Client: The target is a protein tyrosine phosphatase family protein from Nevskiaceae, and the chain shown may be one domain of it.
Target sequence: MPSLISYVHISNTIATAGQPQAEHFALLARAGYKTVINLAVPTSSNFMPNEVEHCAQQGLDYIHLPVAWNNPTREDFEKFVTAMKSLSDSKSFIHCALNKRVSVFVFLYRVIELGETVEVASQEPQQIWAPNEIWSKFKHDMLAGFKP
Starting binder, a nanobody numbered straight along the chain: QVQLVETGGGLVQAGGSLRLSCAASGRSLSDFAMAWFRQAPGTEREFVALININGYTEYADSVKGRFVISRDNDKNMAYLQMNSLKSEDTAIYYCGAKDPYNDSEVIGPSGIDYWGQGTQVTVSS
Structures and outcomes alike are computed, not measured: each swap is judged by comparing how well a model rates the modelled interface with and without it.

Client: Round one is arginine in place of Tyr56, in CDR2. Does it make the binder stick better to the target?

Consultant: No, binding is predicted to stay roughly where it was, so the starting design remains the incumbent. Tyr56 rests against the target's Pro49. Arg56 instead lies along Pro42 and Phe47, and its side chain hydrogen-bonds to the backbone of Pro42. Presumably the new polar contact roughly pays for the lost aromatic one.

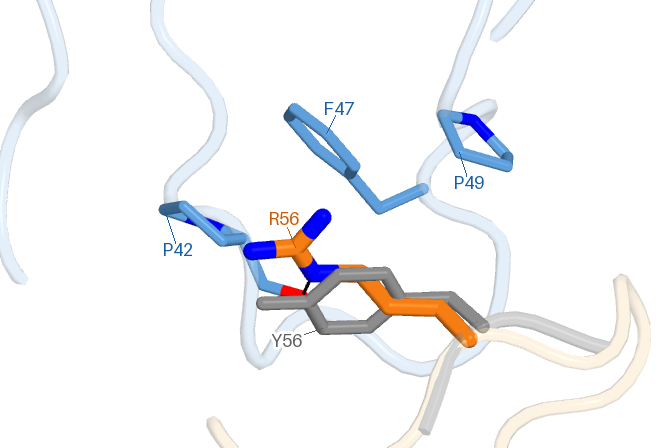
Close-up of arginine (orange) in place of Tyr56 (gray), with the target's Pro42, Phe47 and Pro49 in blue. Each close-up shows one of several predicted models, with close polar atoms joined by dashes; the description keeps to bonds found in a majority of the models.

Client: Next, two swaps together: alanine in place of Asn54 in CDR2, and lysine in place of Ser104 in CDR3. Is that variant a gain or a loss for binding, in your view?

Consultant: Seemingly a loss, by the prediction, and the incumbent stays. Asn54's side chain hydrogen-bonds to the backbone of the target's Asn46 and Phe47, while Ser104 sits against Trp69. The model can't place either new residue with confidence, so their contacts are unknown. Alanine's side chain can't form hydrogen bonds, which probably hurts, but the pair doesn't show how much the lysine adds.

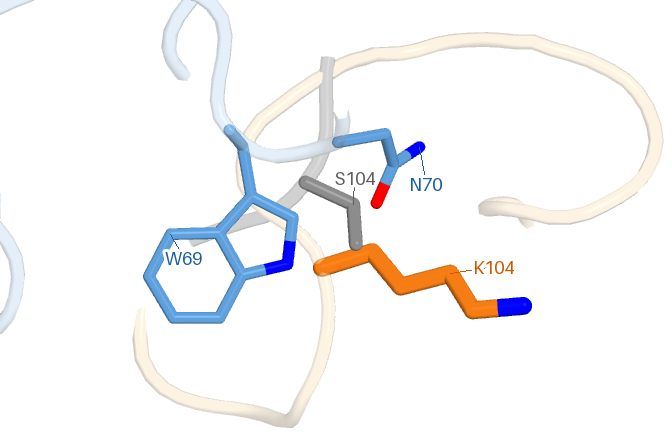
Close-up of lysine in place of Ser104, laid onto the earlier design's pose, with the target's Trp69 and Asn70.

Client: Does binding rise after phenylalanine in place of Asp103, in CDR3?

Consultant: No, it is predicted to fall, and the incumbent stays. Asp103 lies against the target's Trp69 and forms a salt bridge with the target's Arg101. Phenylalanine has no charge with which to keep that bridge, a likely part of the cost. Its own position is not confidently modelled, so any contact it makes with Trp69 remains an open question.

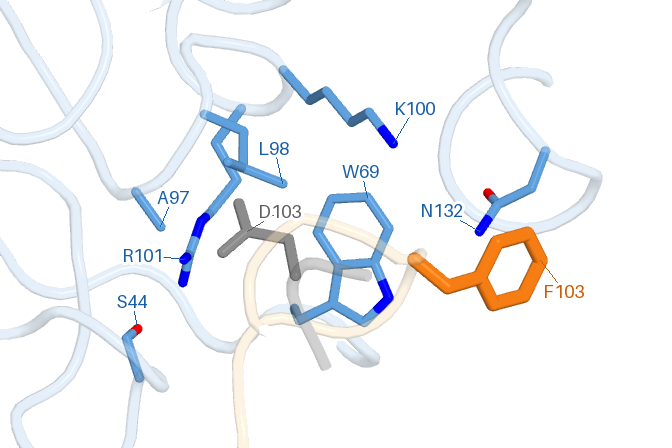
Close-up of phenylalanine in place of Asp103, laid onto the earlier design's pose, with the target's Ser44, Trp69, Ala97, Leu98, Lys100, Arg101 and Asn132.

Client: Summarise the binding consequence of glycine in place of Ser104.

Consultant: Enhanced binding, as predicted, and this variant becomes the incumbent. Ser104 sits against the target's Trp69, whereas Gly104 only grazes Trp69 and Ser44. The gain appears next door, where Asp103 now also reaches Leu98. Perhaps the smaller residue gives its neighbour room, since glycine has no side chain to get in the way.

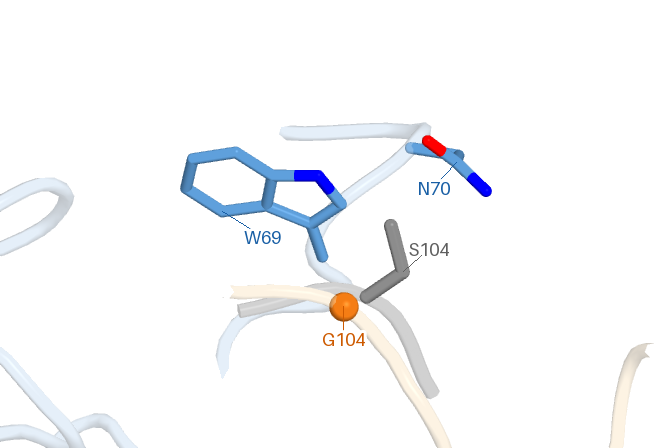
Close-up of glycine in place of Ser104, with the target's Trp69 and Asn70.

Client: Could arginine in place of Glu58, at the far end of CDR2, give the binder a tighter hold on the target?

Consultant: No, a looser hold is predicted, and the incumbent is unchanged. Glu58 just brushes the target's Thr43, and Arg58 lies more fully against it. More contact and a worse result don't fit together, so the contacts leave this one unexplained.

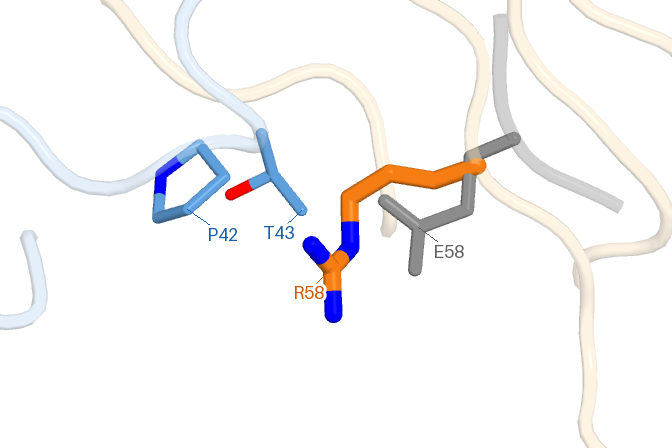
Close-up of arginine in place of Glu58, with the target's Pro42 and Thr43.

Client: Does tryptophan in place of Glu105, in CDR3, impair binding of this binder to the target?

Consultant: Yes, binding is predicted to be badly impaired, and the incumbent stays. Glu105 rests against the target's Val41. The model finds no reliable position for Trp105. Tryptophan is much bulkier and carries no charge, so the likeliest reading is that it doesn't fit the space glutamate occupies.

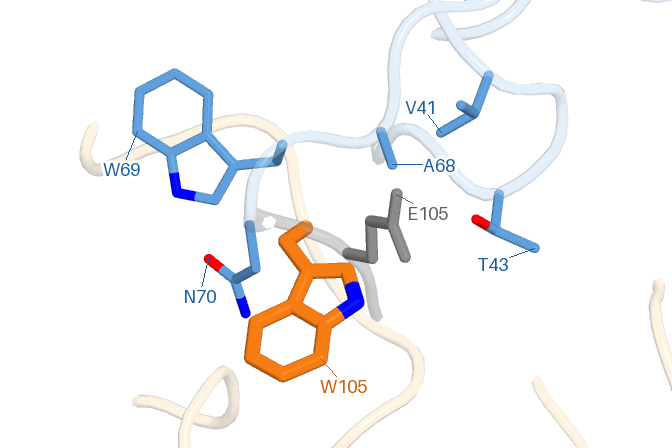
Close-up of tryptophan in place of Glu105, with the target's Val41, Thr43, Ala68, Trp69 and Asn70.

Client: Now two swaps in CDR3: valine in place of Pro100, and serine in place of Gly104, which restores the original residue there. Do they make the binder stick better?

Consultant: Yes, predicted binding improves, and the pair becomes the incumbent. Pro100 only skims the target's Leu98, while Val100 settles against Ser45. Ser104 makes slight contact with Trp69. Asp103 moves its salt bridge from the target's Arg101 to Lys100. Val100's firmer contact may help, but the two swaps arrive together, so neither can claim the gain.

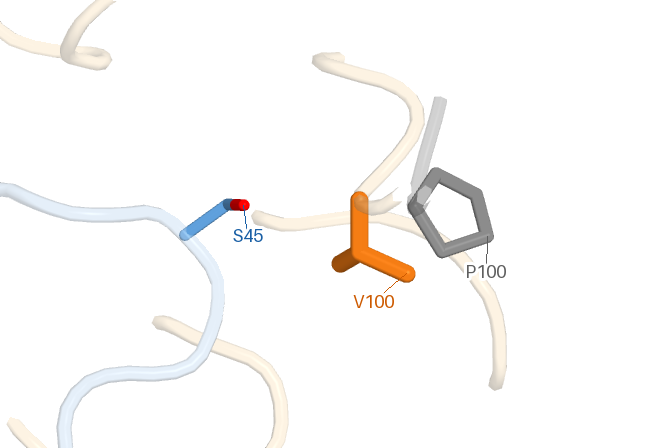
Close-up of valine in place of Pro100, with the target's Ser45.

Client: Would you call valine in place of Ser104, together with threonine in place of Ile107, a gain or a loss? Both are in CDR3.

Consultant: Seemingly a loss, and a large one by the prediction; the incumbent stays. Val104 makes broad contact with the target's Trp69, Ala97, Leu98 and Arg101, and Thr107 keeps Ile107's place against Thr43. Asp103, however, loses Trp69, Lys100 and its salt bridge. The larger Val104 may be crowding it out, though the round doesn't separate the two swaps.

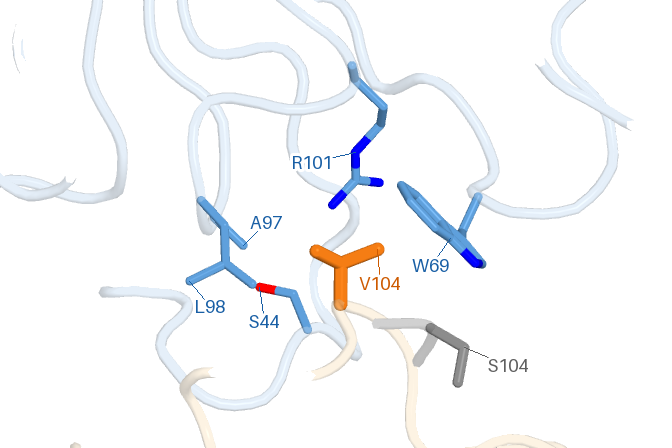
Close-up of valine in place of Ser104, with the target's Ser44, Trp69, Ala97, Leu98 and Arg101.

Client: Does binding rise after valine in place of Tyr101 and leucine in place of Ser104, again in CDR3?

Consultant: No, it is predicted to fall a long way, and the incumbent stays. Tyr101 touches the target's Leu98 only lightly, as Ser104 does Trp69. Neither replacement has a dependable modelled position. The contacts at stake are too slight to account for so large a drop, and the swaps can't be told apart.

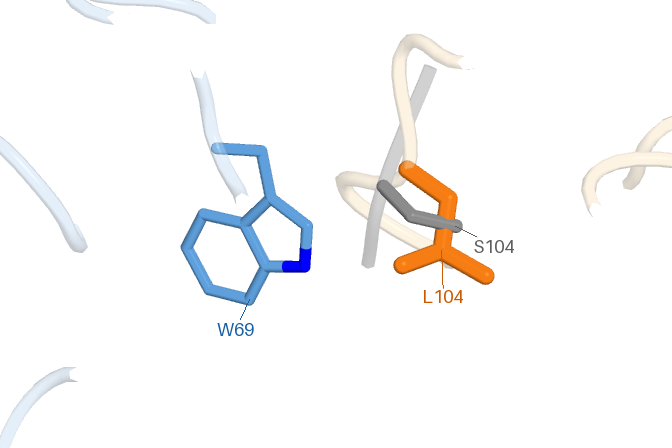
Close-up of leucine in place of Ser104, with the target's Trp69.

Client: Summarise the binding consequence of phenylalanine in place of Asn52 with serine in place of Tyr56, both in CDR2.

Consultant: Reduced binding, by the prediction, with no change of incumbent. Asn52's side chain hydrogen-bonds to the backbone of the target's Ser44 and Phe47. Phe52 can't do that, and lies against Phe47 and Pro49 instead. Ser56 keeps Pro49 but loses Tyr56's contacts with Pro42 and Phe47. The whole pose shifts, and Asn54 loses its hydrogen bond to Asn46. Lost polar and aromatic contacts plausibly explain the result, in unknown shares.

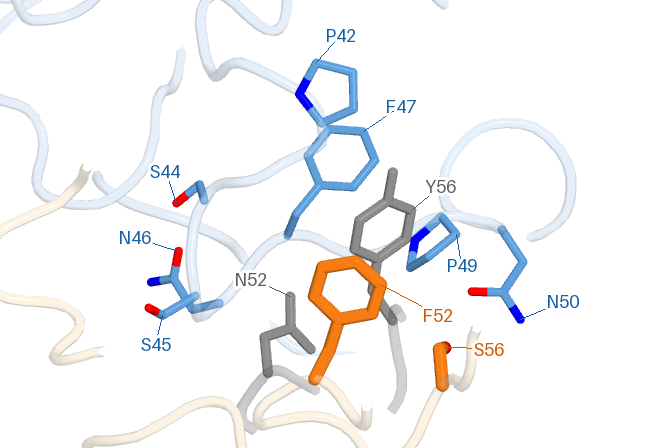
Close-up of phenylalanine in place of Asn52 and serine in place of Tyr56, with the target's Pro42, Ser44, Ser45, Asn46, Phe47, Pro49 and Asn50.

Client: Four swaps at once: aspartate in place of Gly55 in CDR2, then arginine in place of Tyr101, proline in place of Asp103 and glycine in place of Ser104 in CDR3. Could they give a tighter hold?

Consultant: Yes, a tighter hold is predicted, and the set becomes the incumbent. Residue 55 has no steady contact before or after, and the binder's Arg101 skims the target's Leu98 much as Tyr101 does. Pro103 gives up the salt bridge with Lys100 but rests against Trp69, Leu98 and Lys100. Gly104 grazes Ser44 and Trp69. Pro103's nonpolar contact may compensate for the lost charge pair, but the credit belongs to the set.

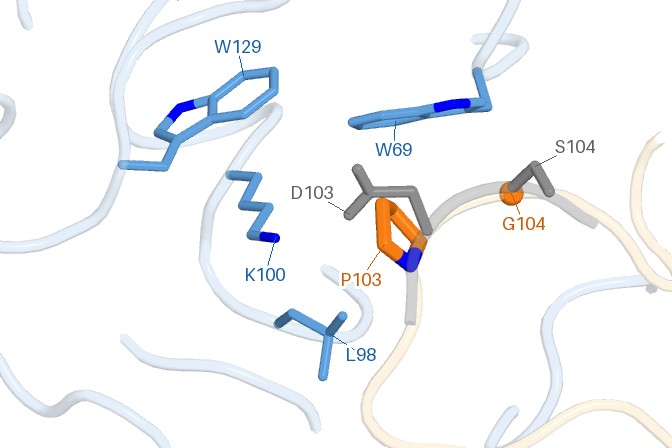
Close-up of proline in place of Asp103 and glycine in place of Ser104, with the target's Trp69, Leu98, Lys100 and Trp129.

Client: Does methionine in place of Asn54, with alanine in place of Val106 in CDR3, impair binding?

Consultant: Yes, severely, according to the prediction, and the incumbent stays. Met54 lies against the target's Phe47 and Met48, but Asn54's hydrogen bonds to the backbone of Asn46 and Phe47 are gone. Ala106 only skims Thr43, losing Val106's backbone-to-backbone hydrogen bond there and its contact with Ser45. Methionine's greasy side chain is a poor substitute for asparagine's polar one, though both swaps may contribute.

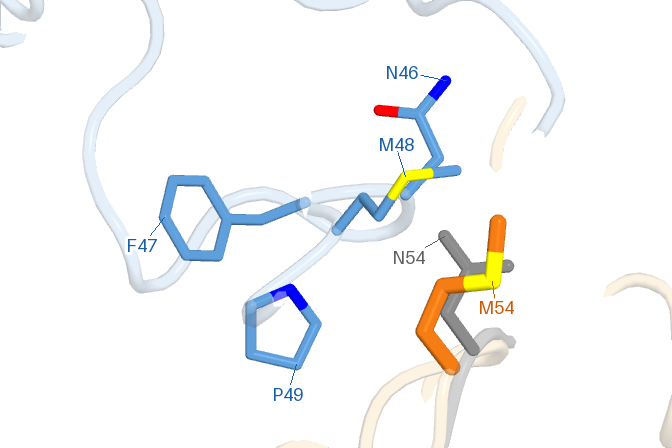
Close-up of methionine in place of Asn54, with the target's Asn46, Phe47, Met48 and Pro49.

Client: Does asparagine in place of Ile107 make the binder stick better?

Consultant: Yes, it is predicted to improve binding, and it becomes the incumbent. Ile107 sits against the target's Thr43, and so does Asn107. Asparagine is polar where isoleucine is greasy, but with the contact unchanged, the model's picture doesn't show where the benefit comes from.

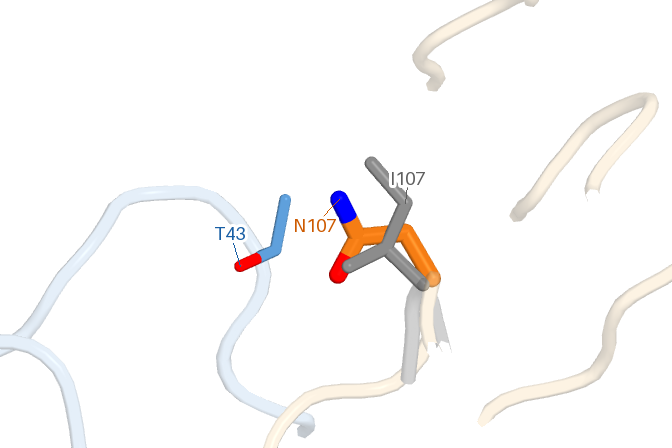
Close-up of asparagine in place of Ile107, with the target's Thr43.

Client: Glycine in place of Asp99 and alanine in place of Glu105, both in CDR3: a gain or a loss?

Consultant: Seemingly a loss, predicted to be large, and the incumbent stays. In the incumbent, Glu105 lies against the target's Val41 and Trp69, and its side chain hydrogen-bonds to Trp69's backbone. Ala105 merely brushes Thr43. Gly99 gains a hydrogen bond to Ser45 through its own backbone, where Asp99 has no steady contact. Alanine's short, nonpolar side chain can't replace glutamate's hydrogen bond, a probable cause, though Gly99 may share the blame.

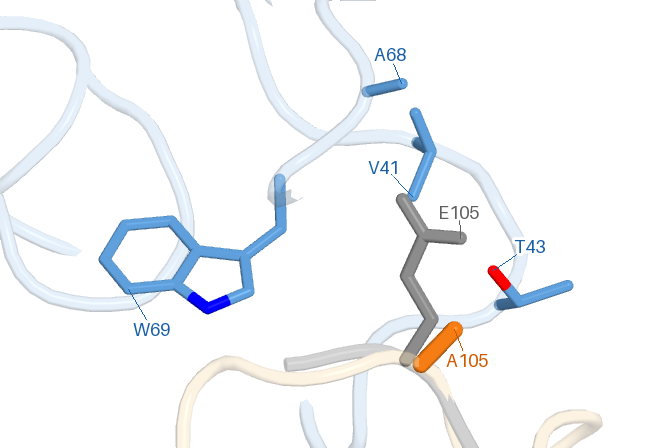
Close-up of alanine in place of Glu105, with the target's Val41, Thr43, Ala68 and Trp69.

Client: Does binding rise after proline in place of Tyr56?

Consultant: No, it is predicted to fall sharply, and the incumbent stays. Tyr56 now spans the target's Pro42, Phe47 and Pro49, and Pro56 keeps only Pro49. Asn54, two residues away, also loses both of its hydrogen bonds to the target's backbone. Proline is smaller and not aromatic, so it probably can't cover the same surface.

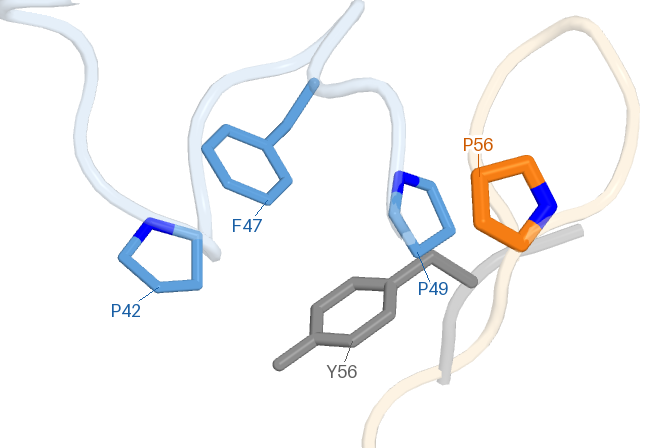
Close-up of proline in place of Tyr56, with the target's Pro42, Phe47 and Pro49.

Client: Summarise the effect of phenylalanine in place of Tyr56 with aspartate in place of Val100.

Consultant: Reduced binding, and by a wide margin in the prediction; the incumbent stays. Phe56 keeps all three of Tyr56's contacts. Asp100 has no steady contact, whereas Val100 sits against the target's Ser45, and Pro103 comes away from Trp69 and Lys100. Suspicion leans towards the charged Asp100, but the pair doesn't prove it.

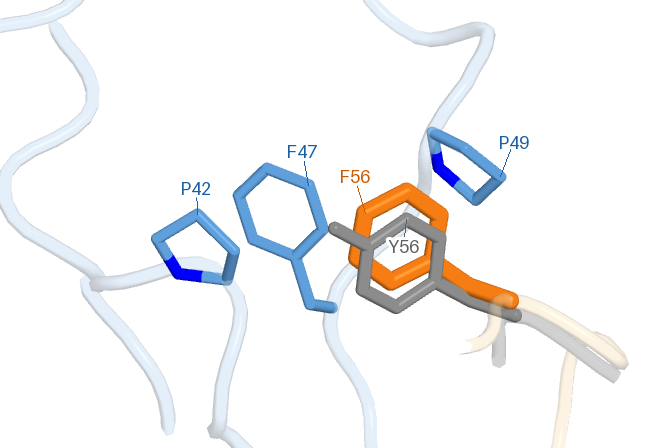
Close-up of phenylalanine in place of Tyr56, with the target's Pro42, Phe47 and Pro49.

Client: Could tyrosine in place of Asn107 give a tighter hold?

Consultant: No, a much looser hold is predicted, and the incumbent stays. Tyr107 still rests against the target's Thr43, and Asn52 even gains a hydrogen bond to Ser44's backbone. The contacts therefore don't explain the drop; tyrosine's extra bulk is a possible reason.

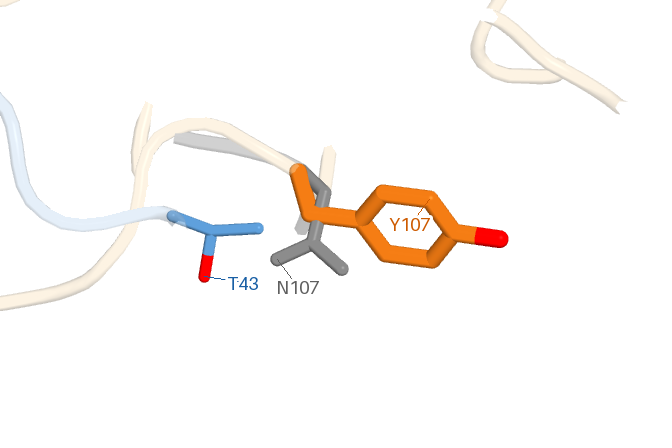
Close-up of tyrosine in place of Asn107, with the target's Thr43.

Client: Four swaps in CDR3: aspartate in place of Lys98, glutamine in place of Asp99, glutamine in place of Asn102 and serine in place of Gly104. Do they impair binding?

Consultant: Yes, heavily, by the prediction, and the incumbent stands. Asp98 hydrogen-bonds to the target's Ser45, which Lys98 lies against, and Gln102 gains a hydrogen bond to Lys100. Gln99 has no steady contact, and Ser104 grazes Thr43, Ser44 and Ser45. Meanwhile Glu105 leaves Trp69 and Val106 leaves Ser45. Those losses may outweigh the new polar contacts, but no single swap can be blamed.

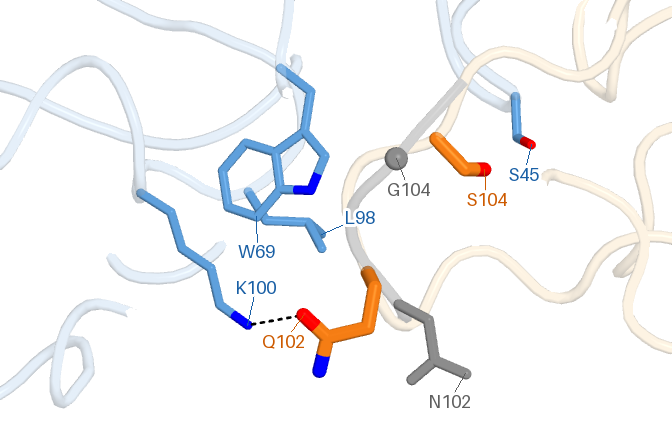
Close-up of serine in place of Gly104 and glutamine in place of Asn102, with the target's Ser45, Trp69, Leu98 and Lys100.

Client: Which design is the overall best, and what does this target want from a binder?

Consultant: The best is the design with asparagine at 107, predicted to bind far better than the start. It also carries Asp55, Val100, Arg101, Pro103 and Gly104.
Best design: QVQLVETGGGLVQAGGSLRLSCAASGRSLSDFAMAWFRQAPGTEREFVALININDYTEYADSVKGRFVISRDNDKNMAYLQMNSLKSEDTAIYYCGAKDVRNPGEVNGPSGIDYWGQGTQVTVSS

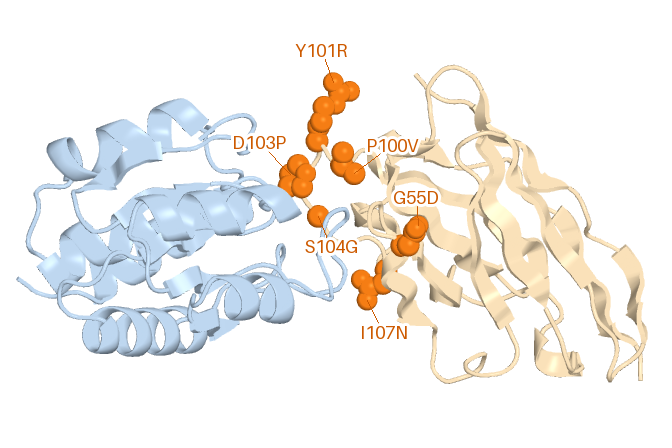
The whole final complex, target pale blue and binder pale orange, with the side chains that differ from the start as orange spheres.

Consultant: The predictions favor a binder that grips the target's loop from Val41 to Pro49 and also reaches Trp69, Leu98 and Lys100. In CDR2, they favor polar asparagines at 52 and 54 to hydrogen-bond with the loop's backbone, although every swap there comes with another. Position 56 favors a broad side chain: proline alone does badly, while arginine about matches tyrosine in the starting design.

In CDR3, position 105 favors glutamate: tryptophan alone fails, and alanine fails in company. Position 104 seems to want something small. Glycine alone beats serine, and lysine, valine and leucine all sit in losing pairs, yet serine also appears in a winning one. At 107, asparagine beats isoleucine, and tyrosine is best avoided. Position 103 accepts aspartate, or proline within a winning set, but not phenylalanine in the starting design. Valine at 100 and valine at 106 look worth keeping, on evidence from combined swaps only. Arginine at 58 is also best avoided, and extra contact alone is no promise of a better prediction.